Editing an antibody Fv against an MmcQ/YjbR family protein

The target is a bacterial MmcQ/YjbR family DNA-binding protein: MDGDQVRNWLRGQPGASETTPFGPDALVYKVGGKMFAVTPLDGSTVTLKCDPGWASVLRAQHSQITPGYHTNKRHWNTVRIDAALPSDLVLEMLEHSYTLVVDSLSRPARSRLRSSS

The starting Fv, numbered sequentially along each chain, is: VH: EVQLVESGGDLVKPGGSLKLSCAASGFTLDDYEISWVRQTPDKRLEWVATIDDGGEEQYYPDTVKGRFTISRDNAKNTLYLQMSSLKSEDTAMYYCTRDLEIGEFLLFALAYWGQGTSVTVSS VL: NIMMTQSPSSLAVSAGEKVTMNCKSSQSVQPSIIFSNDLAWYQQKPGQSPKLLIYWISRRHSGVPDRFTGSGSGTDFTLTISSVQTEDLAVYYCHQNDGDGHITFGGGTKLEIK

Predicted structure:
Amino acid sequence: MDGDQVRNWLRGQPGASETTPFGPDALVYKVGGKMFAVTPLDGSTVTLKCDPGWASVLRAQHSQITPGYHTNKRHWNTVRIDAALPSDLVLEMLEHSYTLVVDSLSRPARSRLRSSS
Amino acid sequence: EVQLVESGGDLVKPGGSLKLSCAASGFTLDDYEISWVRQTPDKRLEWVATIDDGGEEQYYPDTVKGRFTISRDNAKNTLYLQMSSLKSEDTAMYYCTRDLEIGEFLLFALAYWGQGTSVTVSS
Amino acid sequence: NIMMTQSPSSLAVSAGEKVTMNCKSSQSVQPSIIFSNDLAWYQQKPGQSPKLLIYWISRRHSGVPDRFTGSGSGTDFTLTISSVQTEDLAVYYCHQNDGDGHITFGGGTKLEIK
Repeated sequence: MDGDQVRNWLRGQPGASETTPFGPDALVYKVGGKMFAVTPLDGSTVTLKCDPGWASVLRAQHSQITPGYHTNKRHWNTVRIDAALPSDLVLEMLEHSYTLVVDSLSRPARSRLRSSS
Repeated sequence: EVQLVESGGDLVKPGGSLKLSCAASGFTLDDYEISWVRQTPDKRLEWVATIDDGGEEQYYPDTVKGRFTISRDNAKNTLYLQMSSLKSEDTAMYYCTRDLEIGEFLLFALAYWGQGTSVTVSS
Repeated sequence: NIMMTQSPSSLAVSAGEKVTMNCKSSQSVQPSIIFSNDLAWYQQKPGQSPKLLIYWISRRHSGVPDRFTGSGSGTDFTLTISSVQTEDLAVYYCHQNDGDGHITFGGGTKLEIK
């Protein structure tokens, strides 16, 4: 997956909003008021929420995956978007982040997402 | 509205101990990284402690490591700084401060500051 | 150890003048972050707590007037006030995080209005 494909996937998630709260150089994606992804405008990386156990394994297996520098290092990874990472792995990490954040929402907020209309 | 209110500053003798408090409102303290920064009489700003979201990690500069302990009480939404083996160099205004932080993303931008609490270490 | 050096230590200007103040890091900070260098500027008016002005070198915090401009790269950074107002009387600090979560401030630049 390239940076454009990552951004298109993020925008397409139920209840997702894309904003630039820090100026034009960074895109922030939220669901239910909580962030699930941050990416620079050039699409070179994406920072994603991750289960701490899996985050540690991913970093050990892939040099493109590093601790979230601007985030809690146990719960977030920064993923370099290059041709070397398998697209299905990138997609799995994207889905994992979105699911973790949705699961952290209140029951009313989750119900609103399922309605989507 | 995010608010931070420090308290517990006092006059203490060298070698003494003091516990500072920072009452947080408008946000859940456990969800954020929070720091203590002090301002010495010569107006220099010095970082002294940080506790991460969830309270899993605490960080200190060498100048206070082993003497200061940052902690929190989530039921009271209150941050603490336990200071021991106090020195005259610890005389300062102590602020608690929080990063601008959006959705667990630190901006390294200390946007929220309390009014401070004054600590004087003198004989 | 990373040290932040600010210059000048103080200056006095008339209202409406342009002011430039500098912040220098003692070491080249390796970019390891997603977006930008992590340099921030703070304003502290007499009797007040510090207030965030600028983060990530050049991003103005909400409510900061556009007369405040941050710039720089590498080890050299600048805060510029294009037309100083009387309410800009303050001490200005730069701040940087190192890669290990340690926080370092510059010594400050005191701005006075004639």

All structures and binding outcomes described here are computed predictions, not measurements.

1. What happens with glutamate in place of both VH Leu107, which grazes target Phe22 and His70, and VH Phe108, which rests against target Tyr69 and His70? The variant ranks worse than the starting Fv, which remains the parent sequence. No reliable pose emerges, but placing negative charges beside these aromatic rings is plausibly costly.

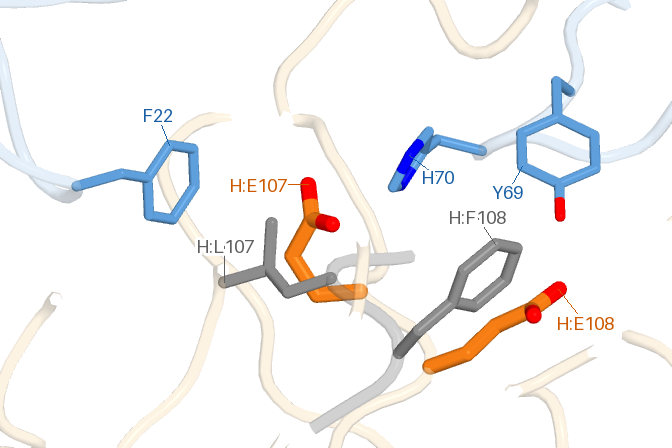
Glutamates at VH 107 and 108 are overlaid on the parent pose near target Phe22, Tyr69 and His70, with old side chains gray, new ones orange and target residues blue. Each close-up shows one of several predicted models, with close polar atoms joined by dashes; only those that persist from model to model count as bonds in the text.

2. VH Asp53 hydrogen-bonds to target Asn72, while VL Phe35 has no steady partner; what follows from threonine in place of Asp53 and leucine in place of Phe35? The variant scores about level with the parent sequence, and neither edit is kept. The pose shifts, with the threonine bonding to the backbone of target Lys73 and the leucine brushing target Tyr69. Contacts gained and lost may roughly cancel.

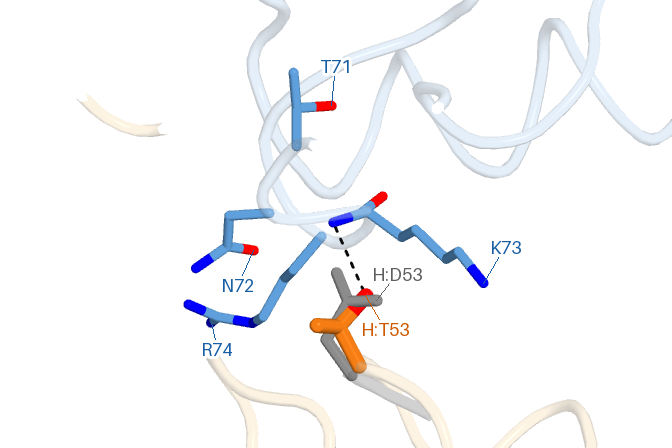
Threonine in place of VH Asp53 is shown with target Thr71, Asn72, Lys73 and Arg74.

3. How does asparagine fare in place of VL Arg59, which hydrogen-bonds to the backbone of target Phe22? The ranking is essentially unchanged, so the parent sequence stays. The shorter side chain makes no steady contact, while VH Glu33 gains a salt bridge to target Lys73. The arginine's bond seems either dispensable or offset.

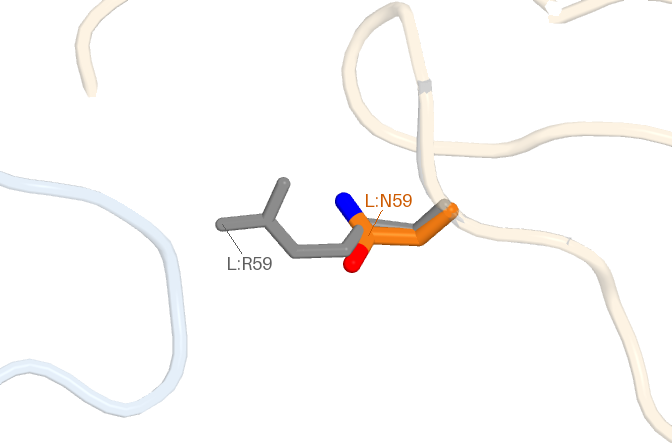
Asparagine in place of VL Arg59 is shown with no target residue near enough to draw.

4. What comes of arginine in place of VH Gly103, which lightly touches target Met35, together with leucine in place of VH Phe108, which lies against target Tyr69 and His70? The pair is computed to be unfavorable and is dropped. The complex cannot be modelled with confidence. Crowding by the arginine or loss of the aromatic ring could be responsible.

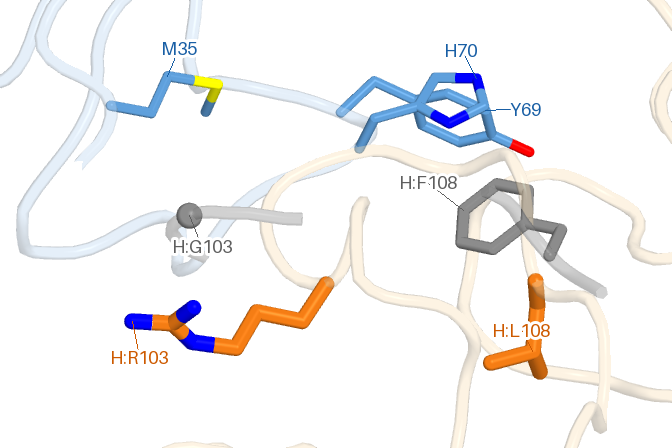
Arginine at VH 103 and leucine at VH 108 are overlaid on the parent pose beside target Met35, Tyr69 and His70.

5. What is the effect of tyrosine in place of VH Gly54, which has no steady contact, and methionine in place of VL Ile34, which sits against target Pro40? The result is a predicted gain, and both edits enter the parent sequence. In a shifted pose, the tyrosine lies against target Lys73 and Arg74, and the methionine reaches target Ala26 as well as Pro40. VH Asp53 gains a salt bridge to target Lys73, while VH Glu104 loses one to target Lys49. Added packing probably helps, though neither edit can be credited alone.

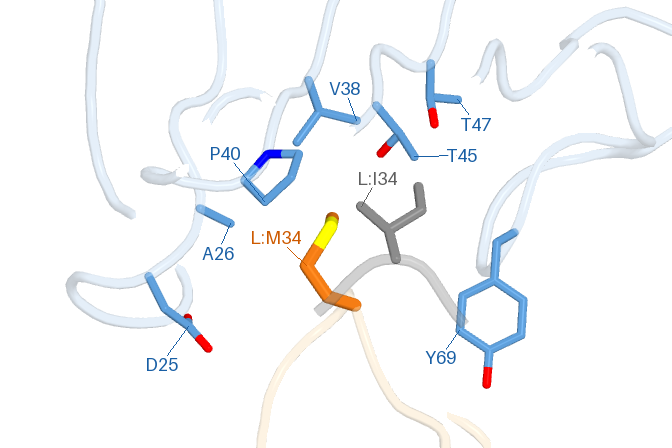
Methionine in place of VL Ile34 is shown among target residues including Ala26, Val38 and Pro40.

6. VH Glu104 contacts target Met35 and Trp76, VH Phe105 nestles among target Phe22, Val28, Met35, Val38, His70 and Thr71, and VL Ser36 hydrogen-bonds to target Tyr69. What if valine, glutamate and threonine take their respective places? This variant scores below the parent sequence and is set aside. The pose moves: the new glutamate bonds to target Trp76 and the Asn72 backbone, the valine makes only glancing contact, and the threonine has no steady partner. A charge probably suits the phenylalanine's largely nonpolar site poorly, but the other edits may contribute.

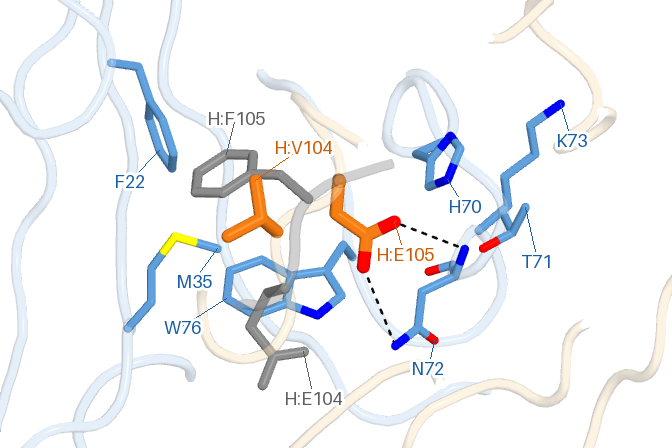
Valine at VH 104 and glutamate at VH 105 appear with target residues including Met35, Asn72 and Trp76.

7. What about isoleucine alone in place of VH Phe105, in that same site around target Phe22 and Met35? The edit is computed to be favorable and is carried forward. Isoleucine packs against just Phe22 and Met35, while VH Glu104 recovers its salt bridge to target Lys49 and its hydrogen bond to Trp76, and VH Leu106 settles against target His70. A smaller hydrophobic side chain may let its CDR-H3 neighbors seat better.

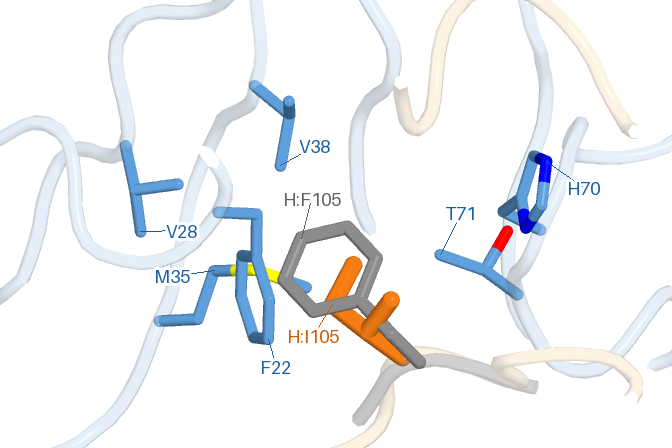
Isoleucine in place of VH Phe105 is shown with target Phe22, Val28, Met35, Val38, His70 and Thr71.

8. How does the design respond to glutamate in place of VH Gly55, which lacks a steady contact, and aspartate in place of VL Ser32, which skims target Asp25 and His70? It shows a large predicted gain and becomes the parent sequence. The aspartate hydrogen-bonds to target Tyr69 and packs against it, while the glutamate finds no steady partner. Elsewhere, VH Asp53 bonds to target Asn72, and VH Glu104 trades its polar links for packing against target Met35. The Tyr69 bond is an appealing explanation, but the edits are not tested separately.

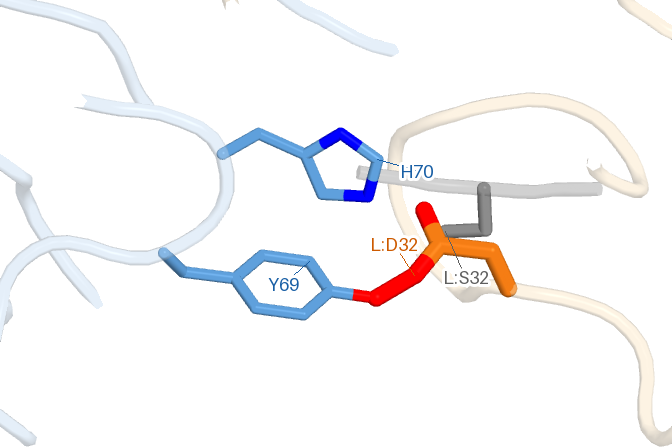
Aspartate in place of VL Ser32 is shown beside target Tyr69 and His70.

9. What does valine do in place of VL Ile57, a CDR-L2 residue with no steady target contact? The variant ranks about the same and is not adopted. Valine also stays clear of the target, which probably explains why removing a methyl group matters little.

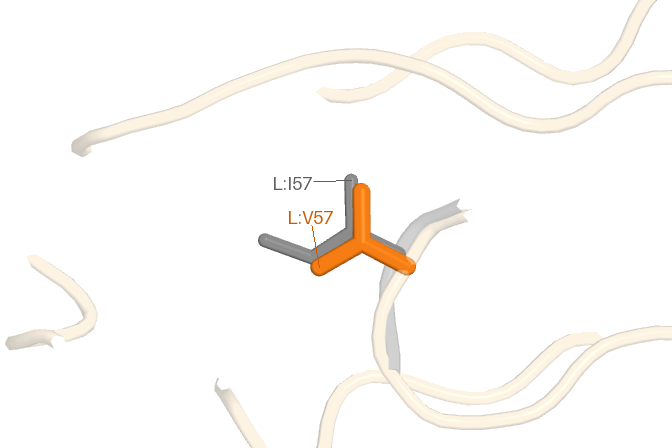
Valine in place of VL Ile57 is shown with no target residue in drawing range.

10. VH Asp53 hydrogen-bonds along target Asn72, Lys73 and Arg74, and VH Gly103 just reaches target Met35; what follows from glycine in place of Asp53 and tryptophan in place of Gly103? The variant ranks far worse and is discarded. It has no dependable pose. Glycine removes a bonding side chain and tryptophan adds bulk where room may be scarce, so either could be at fault.

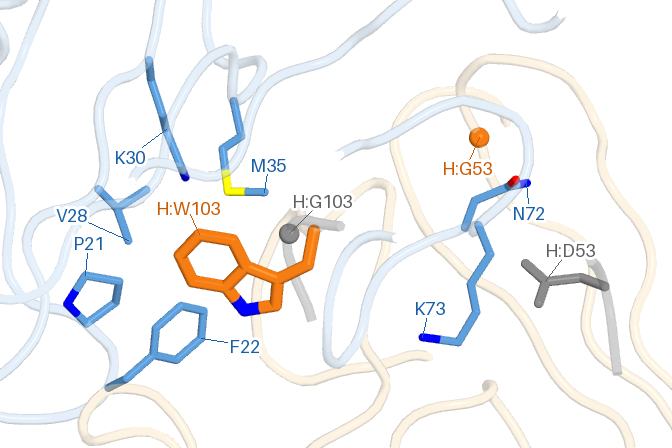
Glycine at VH 53 and tryptophan at VH 103 appear with target residues including Phe22, Met35, Asn72 and Lys73.

11. How does valine compare in place of VH Ile102, which leans on target Phe22? It scores below the parent sequence, so isoleucine stays. Valine still meets Phe22, but contacts rearrange elsewhere, and VH Glu33 loses its salt bridge to target Lys73 as VH Asp53 gains one. The local contacts do not explain the loss.

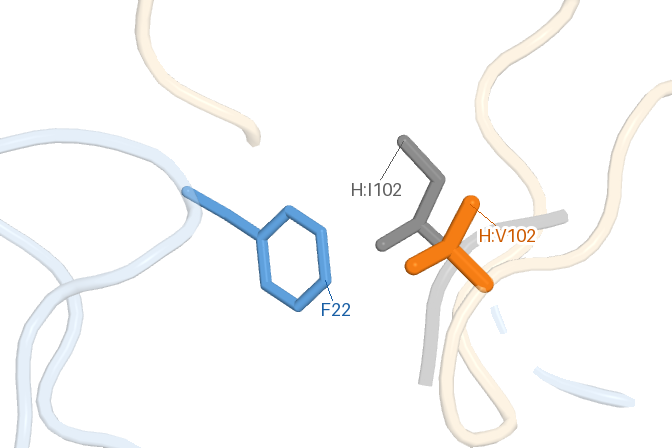
Valine in place of VH Ile102 is shown next to target Phe22.

12. VH Asp31 forms a salt bridge with target Arg74 and bonds through its backbone to Asn72, while VH Ile105 packs against target Phe22 and Met35. What happens with threonine in place of Asp31 and asparagine in place of Ile105? A large predicted loss follows, and the parent sequence stands. No pose is trustworthy. As in variant 6, a polar residue at VH 105 may be a poor match, though removing the aspartate's charge could also matter.

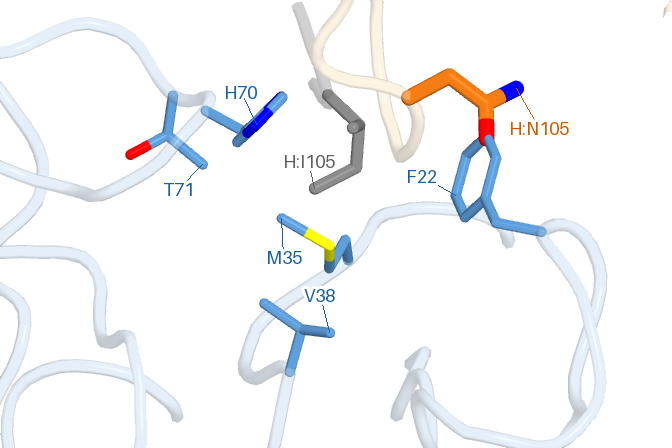
Asparagine in place of VH Ile105 is overlaid on the parent pose near target Phe22, Met35, Val38, His70 and Thr71.

13. What is the effect of leucine alone in place of VH Phe108, which now rests on target His70? The edit is computed to be unfavorable and is left out. Leucine keeps the His70 contact, but among other rearrangements VL Asp32 loses its hydrogen bond to target Tyr69. The aromatic ring may support the fit around this target loop, consistent with variants 1 and 4.

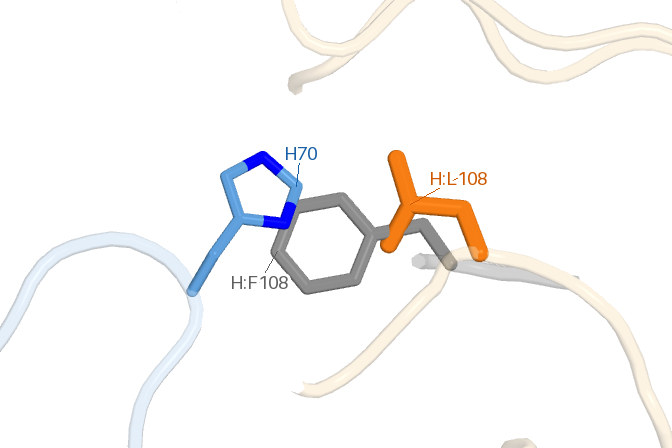
Leucine in place of VH Phe108 is shown beside target His70.

14. VH Leu106 makes a backbone-to-backbone hydrogen bond with target His70 and packs against His70 and Thr71, while VH Leu107 contacts target Phe22. What comes of glycine in place of Leu106 and glutamate in place of Leu107? The variant scores far below the parent sequence and is not kept. Its placement on the target is uncertain. Glycine may cost packing and loosen the bonded backbone, and glutamate may be ill suited to the face of Phe22.

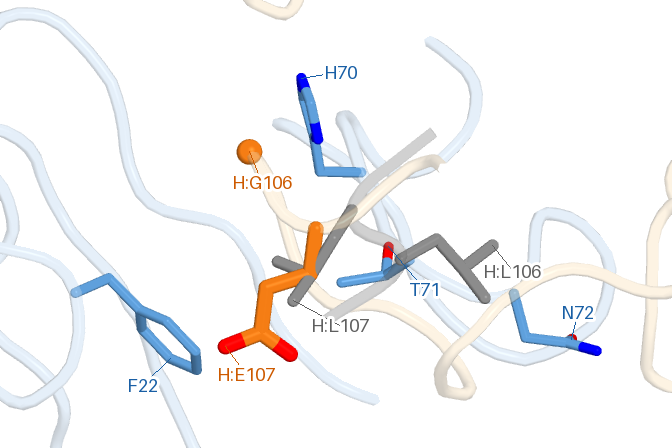
Glycine at VH 106 and glutamate at VH 107 are overlaid on the parent pose near target Phe22, His70, Thr71 and Asn72.

15. What about alanine in place of VH Gly103, which grazes target Met35, with aspartate in place of VH Glu104, which lies against target Met35 and Trp76? Together they rank worse, and neither is retained. The alanine brushes target Phe22, Lys30 and Met35, while the aspartate keeps only Trp76. The loop may need glutamate's reach or glycine's compactness; every variant replacing Gly103 ranks worse, but each carries another edit.

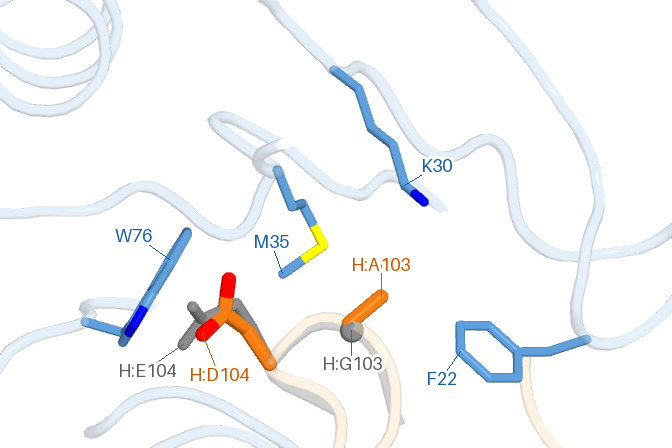
Alanine at VH 103 and aspartate at VH 104 appear with target Phe22, Lys30, Met35 and Trp76.

16. What results from glycine in place of VH Ala111, glycine in place of VL Ser36 and valine in place of VL Ile57, where no old residue steadily touches the target? This variant scores above the parent sequence, and all three edits are carried forward. The new residues also lack steady contacts. Elsewhere, VH Asp31 bonds to target His75, and VH Phe108 gains packing against target Tyr69 as VL Met34 and Phe35 lose it. The effect seems indirect: the valine alone is neutral in variant 9, so the glycines may be letting the loops adjust.

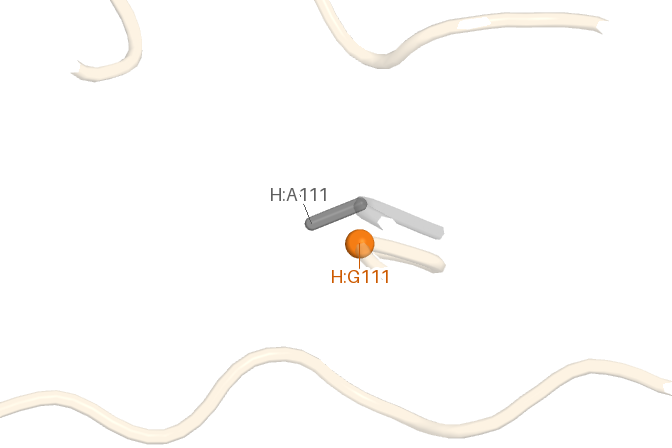
Glycine in place of VH Ala111 is shown with no target residue close enough to include.

17. VH Leu107 lightly touches target Phe22 and His70, while VL Arg59 bonds to the backbone of target Pro21 and Phe22 and lies against Phe22. How do valine in place of Leu107 and asparagine in place of Arg59 fare? The predicted outcome is neutral, and the parent sequence stays. The valine only skims target His70, the asparagine has no steady contact, and VH Asp53 gains a salt bridge to target Lys73. As in variant 3, the arginine appears replaceable.

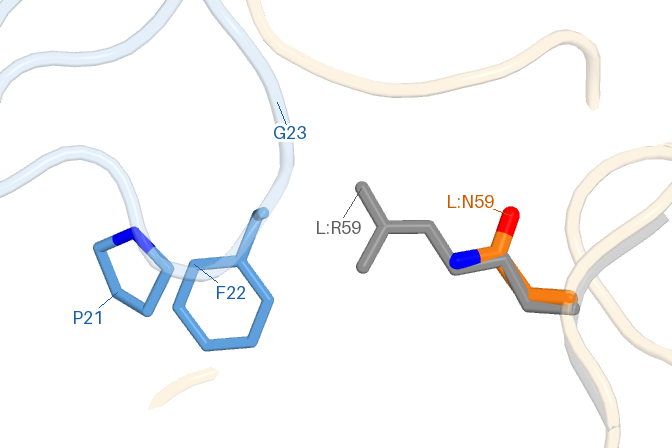
Asparagine in place of VL Arg59 is shown with target Pro21, Phe22 and Gly23.

The best design is variant 16, which ranks far better than the starting Fv. It carries VH Tyr54, Glu55, Ile105 and Gly111, with VL Asp32, Met34, Gly36 and Val57, and its interface is modelled with confidence.

Its sequence is: VH: EVQLVESGGDLVKPGGSLKLSCAASGFTLDDYEISWVRQTPDKRLEWVATIDDYEEEQYYPDTVKGRFTISRDNAKNTLYLQMSSLKSEDTAMYYCTRDLEIGEILLFALGYWGQGTSVTVSS VL: NIMMTQSPSSLAVSAGEKVTMNCKSSQSVQPDIMFGNDLAWYQQKPGQSPKLLIYWVSRRHSGVPDRFTGSGSGTDFTLTISSVQTEDLAVYYCHQNDGDGHITFGGGTKLEIK

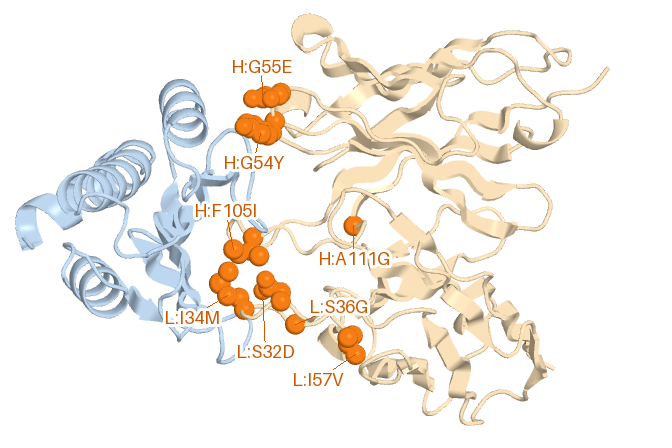
The whole final complex is shown with the target pale blue, the binder pale orange and side chains that differ from the start as orange spheres.

Against this target, the predictions favor a largely hydrophobic CDR-H3 spanning target Phe22, Met35 and the loop around His70. They prefer isoleucine to phenylalanine at VH 105, isoleucine to valine at VH 102, and phenylalanine to leucine at VH 108, each shown by a single edit. VH Leu106 adds packing and backbone hydrogen bonding to target His70, and VH Glu104 reaches target Met35 and Trp76.

Around that core, where the evidence comes from combined edits and modelled contacts, the predictions favor acidic residues at VH 30, 31 and 33 facing target Lys73 and Arg74, a hydrogen-bonding side chain at VH 53, and tyrosine at VH 54 against target Arg59, Pro67 and Lys73. In VL, they favor aspartate at 32 for target Tyr69, nonpolar residues at 33 to 35 over target Phe22, Ala26 and Pro40, and Trp56 beside target Phe22. VL 57 and 59 tolerate the edits tried.

The predictions disfavor variants that put charged or polar residues at VH 105, 107 or 108, add a side chain at VH Gly103, or reduce VH 53 or 106 to glycine, although each of these changes is seen only alongside other edits.